# A minibinder against SarZ

The target is the HTH-type transcriptional regulator SarZ from Petrotoga.

Target sequence: MFRSTGSFMKKELESYNIGKGQFLFFMYLLKNGDGISQENLSEELNIDKGTTARALNVLINNNYVIKKVDTKDHRINRIYLTDKARKIEKEIEKLNIKWEEIMTYGISEEELKVFENVLDKMLNNLHNVKLKEEVK

Starting binder: SILKIEVFLLALRVLLLVRRAEDPDEKRQGRQLFFFAMIAVGSDDDDPELERAVIQELRKFIARVRREERRRQ

Predicted complex (target, then binder):
Amino acid sequence: MFRSTGSFMKKELESYNIGKGQFLFFMYLLKNGDGISQENLSEELNIDKGTTARALNVLINNNYVIKKVDTKDHRINRIYLTDKARKIEKEIEKLNIKWEEIMTYGISEEELKVFENVLDKMLNNLHNVKLKEEVK
Amino acid sequence: SILKIEVFLLALRVLLLVRRAEDPDEKRQGRQLFFFAMIAVGSDDDDPELERAVIQELRKFIARVRREERRRQ
Repeated sequence: MFRSTGSFMKKELESYNIGKGQFLFFMYLLKNGDGISQENLSEELNIDKGTTARALNVLINNNYVIKKVDTKDHRINRIYLTDKARKIEKEIEKLNIKWEEIMTYGISEEELKVFENVLDKMLNNLHNVKLKEEVK
Repeated sequence: SILKIEVFLLALRVLLLVRRAEDPDEKRQGRQLFFFAMIAVGSDDDDPELERAVIQELRKFIARVRREERRRQ
């Protein structure tokens, strides 16, 4: 029996009504602070404005964020986290700690250093493949 | 897809940084990035825009943690 780790984590996130399309915005606000404009959020994440608006609307509908008009420029909407969102961050962190422990269980520091070197080489190899794809 | 492979490899790289990090905020942020990256990889649908955004955030985290490590040494 074989399950994708990503599928399992997606199911956990769905219990909070947060899909993959919204979680990046949710996490960005938690990490970088709220109060950023909707336009700047789209630019910082390099995601188009329509997709950003739709994701934020889902987060608004679930009471994770609120949108406020900027007091100095009424064309600007600023995005703020709710108390509900900050409480859910703590729940997600508990889950994430479990996943870190599961993923690294029984692996020595020597094995992790070797793995780090292999990963860096694989990322370099992948970068070279991407350059060929972009030229074509 | 190539983008999903890159997300996965960068997420593993972040996991290794989280394991050895001492700052609780760095650990929390890295764990959140790893969690989301696994969701992005596990999706049946390709979403290149989302996948590129996740790659950008993973690379920014790695670069920031490496800078912080140099400053503390």

All structures and changes in binding described here are computed predictions, not measurements.

## Polar contacts and the aromatics of helix 2

Once R19N/E49L is made, the binder is predicted to grip the target about as tightly as the starting design, which remains the running best. In binder helix 1, Arg19 hydrogen-bonds to target Thr104 and pairs with Glu109; in helix 3, Glu49 bonds to the backbone of target Asp48. Both replacements only graze the target, suggesting that these polar links add little net benefit.

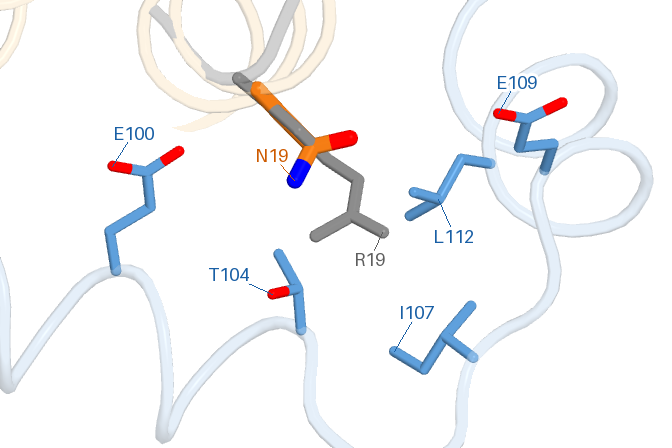
R19N near target Thr104, Glu109 and Leu112, with the old side chain gray, the new one orange and target residues blue. In every panel, a dashed line is a polar contact in that particular model; only those that persist from model to model count as bonds in the text.

Compared with the running best, the binder carrying Q56R shows no change in predicted affinity. Gln56 in binder helix 3 hydrogen-bonds to the backbone of target Glu44, which arginine merely brushes. That bond appears dispensable.

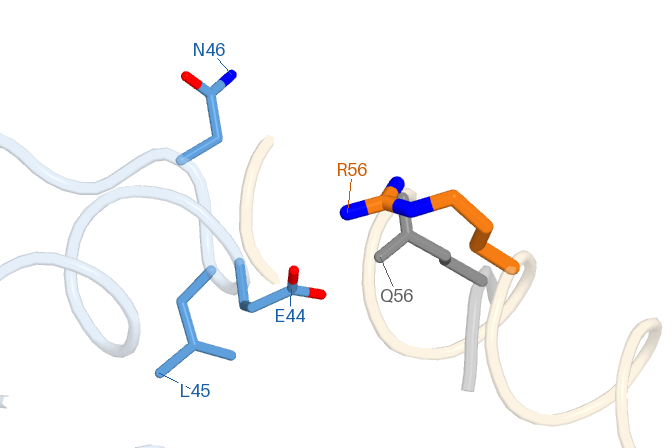
Q56R beside target Glu44, Leu45 and Asn46.

For the binder carrying F35V/E49V, the modelled association is disfavored relative to the running best. Phe35 in binder helix 2 lies among target Met9, Leu13, Phe23, Ile92, Leu95 and Asn96, of which the smaller valine reaches only Met9 and Phe23. Binder Val49 also forfeits the backbone bond to target Asp48, so either mutation could contribute.

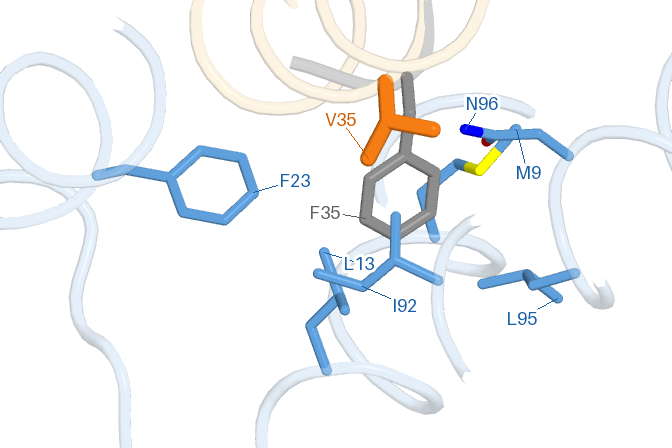
F35V among target Met9, Leu13, Phe23 and Asn96.

Judged against the running best, E6Y confers no change in predicted binding. In binder helix 1, a salt bridge to target Lys130 gives way to a hydrogen bond with His127 and contact with Leu123, apparently an even exchange.

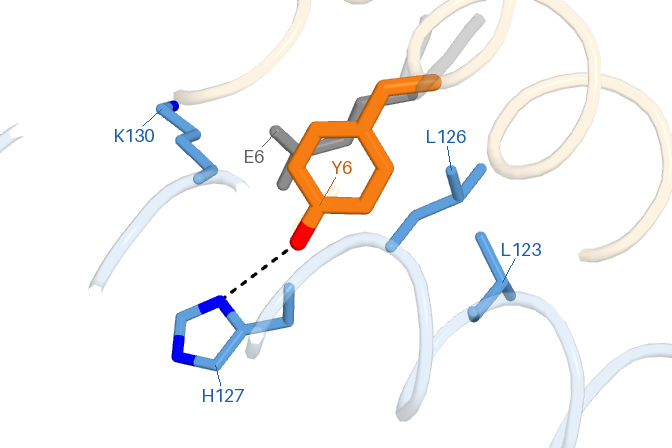
E6Y with target Leu123, Leu126, His127 and Lys130.

With L3Q/F36R, the binder is expected to hold the target more loosely than the running best does. Binder position 3 makes no lasting contact either way. Phe36 in helix 2 rests against target Lys20, Phe23, Leu24 and Met27, whereas arginine keeps only Met27 of these and brings its positive charge near Lys31. Lost packing and repulsion are plausible causes, although F36R is not tested alone.

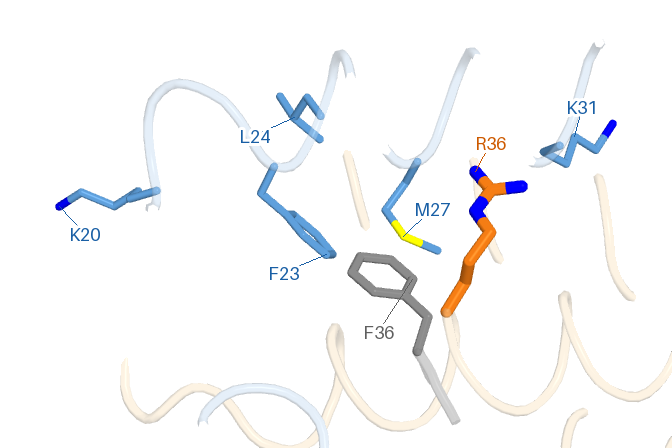
F36R with target Lys20, Phe23, Leu24, Met27 and Lys31.

## Helices 1 and 2 against the target helices

Relative to the running best, the E6L binder shows unchanged computed affinity. Leucine keeps contact with target Leu126 but cannot pair with Lys130, again suggesting that this salt bridge is replaceable.

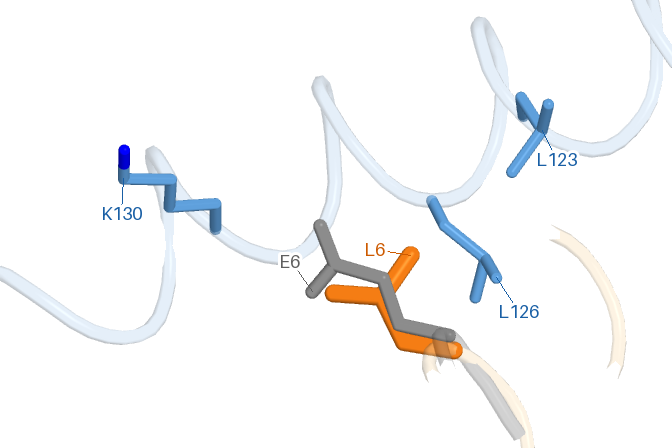
E6L near target Leu123, Leu126 and Lys130.

For the M38W binder, predicted association is on par with the running best. Tryptophan in helix 2 retains target Thr5 and Met9 and reaches Met103, while binder Phe35 loses target Leu95. The larger side chain seems to fit without net benefit.

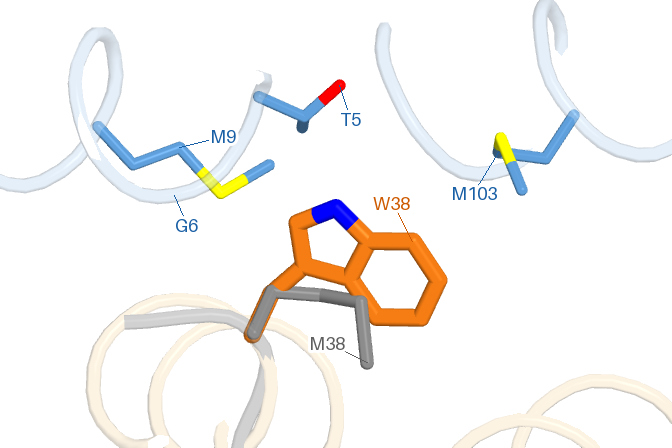
M38W with target Thr5, Met9 and Met103.

Judged against the running best, R13L/L16V confers improved predicted binding, and both helix 1 mutations are carried forward. Binder position 13 gives up salt bridges to target Glu116 and Asp120 and lies against Glu116 and Leu119. Binder Val16 keeps target Phe115 and exchanges Glu116 for Leu112, while binder Arg66 now pairs with target Glu116. Added nonpolar contact with charge pairing preserved may explain the gain, but neither mutation is isolated.

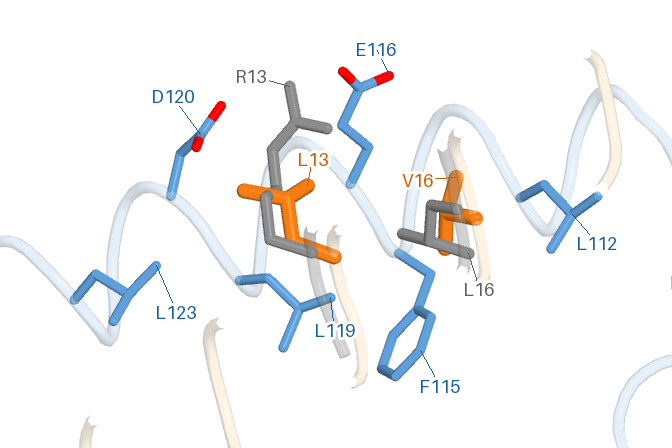
R13L/L16V facing target Leu112, Phe115, Glu116, Leu119 and Asp120.

Once L13E is made, the modelled grip is about as tight as that of the new running best. Binder Glu13 touches target Leu119 and Leu123 and bonds to the backbone of Asp120, perhaps offsetting its closeness to that residue's negative charge. Leucine stays.

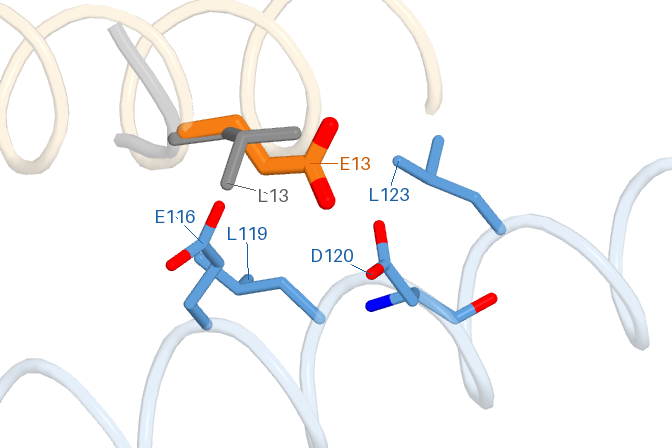
L13E near target Leu119, Asp120 and Leu123.

Compared with the running best, the binder carrying A40I shows a gain in predicted affinity, and the mutation is kept. Ala40 in binder helix 2 has no stable partner, but isoleucine reaches target Lys20, whose long aliphatic stem can accept nonpolar contact. Binder Phe36 and Ile39 also gain contact with target Lys20 and Lys10, respectively. The patch seems to fit more closely, although binder Phe34 loses target Met9.

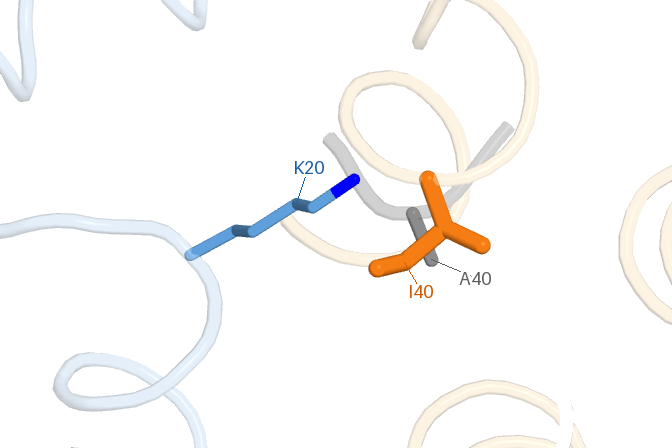
A40I beside target Lys20.

For the binder carrying R31Y, computed association is strongly disfavored relative to the running best. Arg31 in binder helix 2 forms salt bridges with target Glu93 and Glu100. Tyrosine preserves contact with target Asn96 and Ile97 and hydrogen-bonds to Glu100, but it is neutral, and binder Lys27 also loses its bridge to that glutamate. This acidic patch probably needs a positive partner.

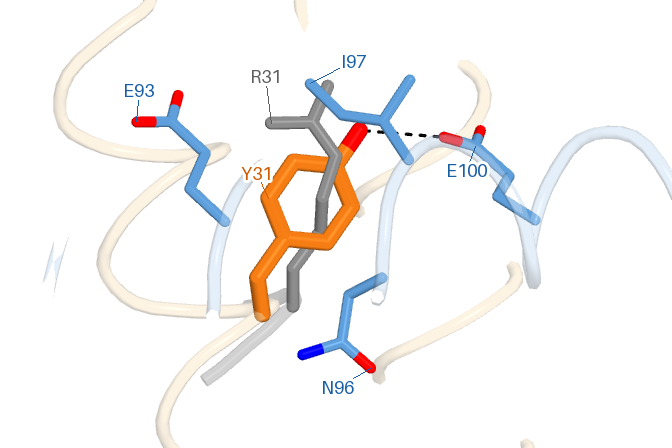
R31Y among target Glu93, Asn96, Ile97 and Glu100.

## The nonpolar face and its borders

Against the running best, L12F/G42Q leaves predicted binding essentially unchanged. Phe12 in binder helix 1 keeps target Phe115 and Leu119 and adds Met103. Gln42 in helix 2 finds no steady partner where glycine skimmed target Arg3 and Gly6, and binder Ile39 loses target Lys10. The effects may be small or may cancel.

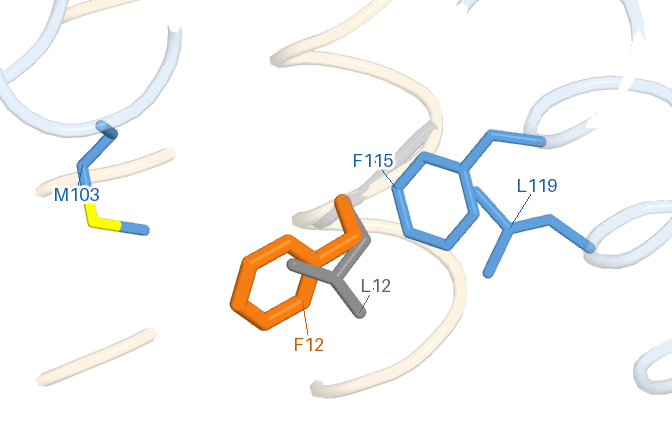
L12F with target Met103, Phe115 and Leu119.

Once I5F/E57F is made, the binder is predicted to grip more loosely than the running best does. Binder position 5 touches target Leu126 either way. In helix 3, Phe57 keeps target Tyr28 and Leu45 and adds Leu24 and Met27, but gives up the salt bridge to Lys31. Neighboring binder Ala53 and Gln56 lose contacts too, so the ring may disturb how this helix sits, though I5F could share responsibility.

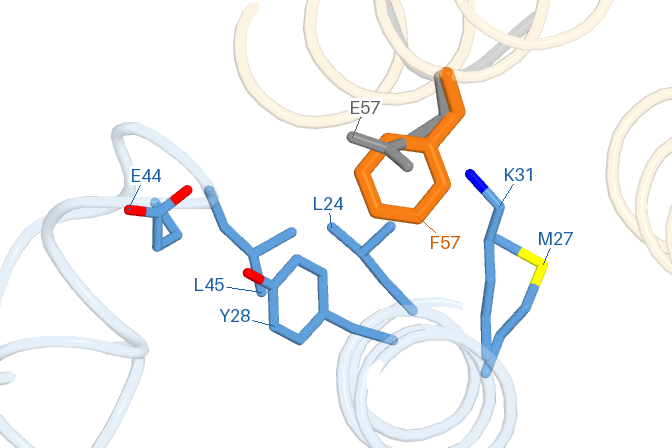
E57F near target Leu24, Met27, Tyr28, Lys31 and Leu45.

In comparison to the running best, the F35N binder shows no change in modelled affinity. Asparagine loses target Phe23 and Ile92 but keeps Met9 and hydrogen-bonds to Asn96. The ring is therefore not essential here. The new bond, which a valine side chain cannot make, may compensate, or the earlier loss may owe something to E49V.

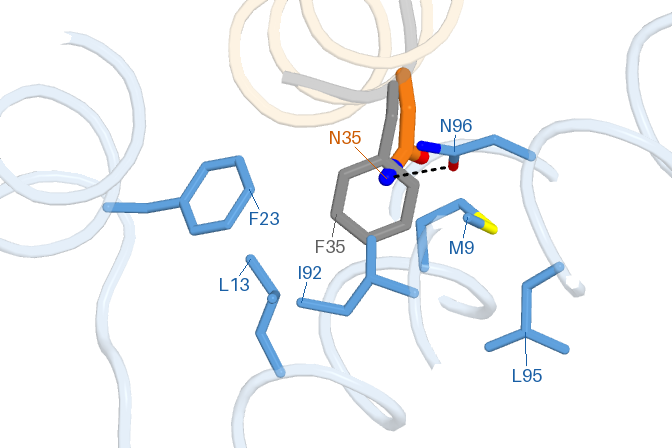
F35N with target Met9, Phe23, Ile92 and Asn96.

With L13F, predicted association is on par with the running best. Binder Phe13 extends beyond target Glu116 and Leu119 to Asp120 and Leu123. Together with the glutamate result, this suggests a tolerant position.

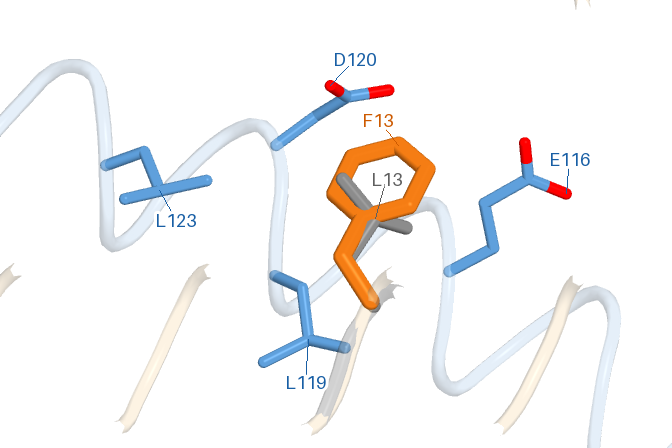
L13F against target Glu116, Leu119, Asp120 and Leu123.

Judged against the running best, L9I/R59Q confers no change in computed binding. Ile9 in binder helix 1 retains target Met122 and Leu123 and adds Leu119, a conservative exchange on a nonpolar surface. In helix 3, Gln59 gives up only a glancing contact with target Leu123.

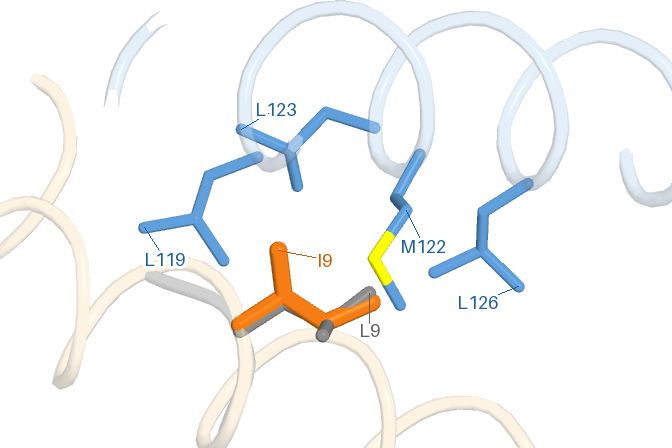
L9I among target Leu119, Met122 and Leu123.

After F8L, the binder is expected to hold the target about as tightly as the running best does. Either side chain in helix 1 meets target Phe2, which binder Leu12 now also touches, so aliphatic contact appears sufficient.

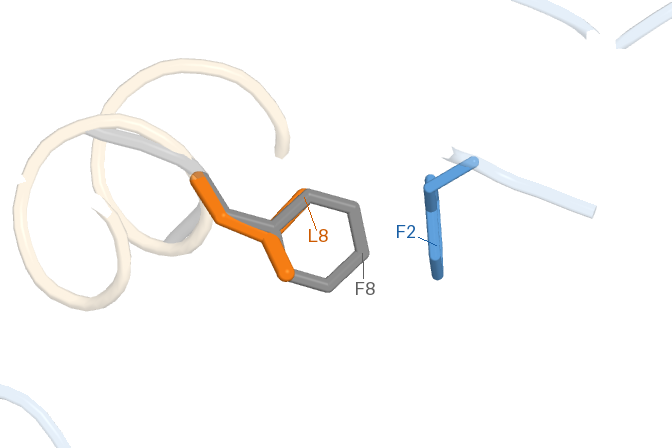
F8L beside target Phe2.

## Along helices 2 and 3

Compared with the running best, the binder carrying M38Y/E49Y shows a loss of predicted affinity. Binder Tyr38 meets target Gly6 instead of Met9, and binder Tyr49 abandons target Ile47 and Asp48. Binder Phe8 and Ile39 also lose contacts. Tryptophan at position 38 kept target Met9 and was tolerated, so bulk alone is an unlikely cause, but this round cannot separate the mutations.

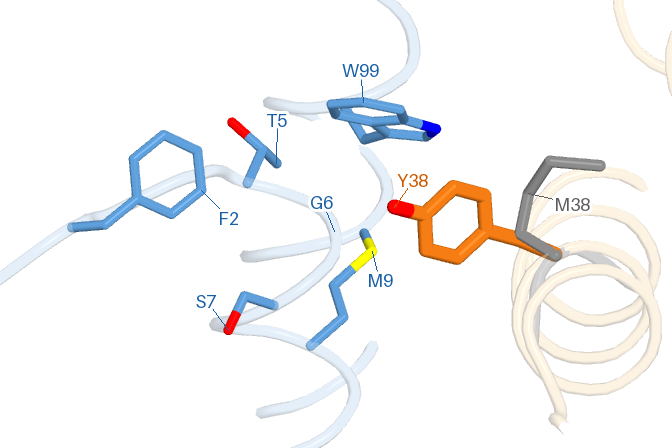
M38Y near target Phe2, Gly6, Met9 and Trp99.

For the binder carrying Q29Y/F61H, predicted association is favored over the running best, and both mutations are kept. Tyr29 in binder helix 2 retains target Lys31 and adds Met27, both suitable partners for an aromatic ring. Target Lys31 now pairs with binder Glu26 instead of Glu57, while binder Lys27 loses its bridge to target Glu100. Position 61 in helix 3 has no steady target contact before or after. The tyrosine's broader contact may explain the gain, but an indirect effect of His61 remains possible.

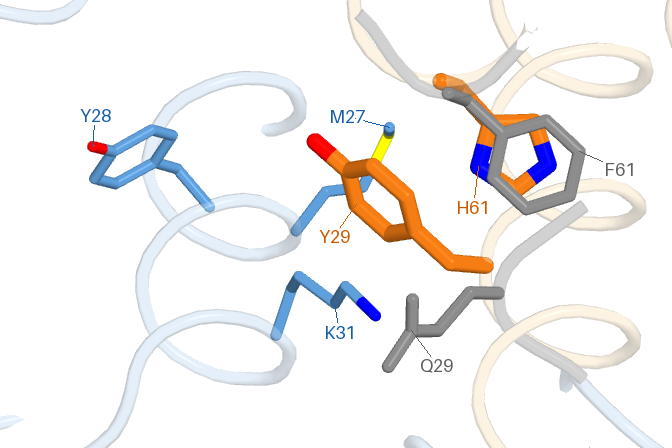
Q29Y/F61H with target Met27, Tyr28 and Lys31.

## What the SarZ surface favors

The best design combines R13L/L16V, A40I and Q29Y/F61H. It is predicted to bind far better than the start, with a confidently modelled interface.

Final binder: SILKIEVFLLALLVLVLVRRAEDPDEKRYGRQLFFFAMIIVGSDDDDPELERAVIQELRKHIARVRREERRRQ

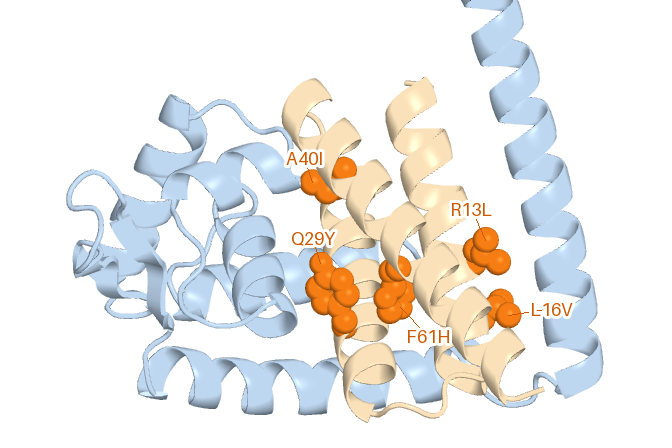
The final complex, with the target pale blue, the binder pale orange and side chains that differ from the start as orange spheres.

The predictions favor a broad nonpolar face with selected charges. In binder helix 1, positions 9, 12, 13 and 16 cover the target stretch from Leu112 to Leu123. Aliphatic side chains suffice there, and phenylalanine at 12 or 13 brings no evident gain. In helix 2, the clearest preferences are for Arg31 between target Glu93 and Glu100, and for Ile40 against target Lys20. Paired mutations also support aromatics at binder positions 29 and 36, around target Met27.

The models argue most strongly against replacing binder Arg31 with a neutral ring. Less certainly, they disfavor arginine at binder position 36 near target Lys31, and the combinations F35V/E49V, I5F/E57F and M38Y/E49Y. Binder positions 6, 8 and 56 tolerate the changes tried, and position 35 accepts a hydrogen-bonding asparagine as well as phenylalanine.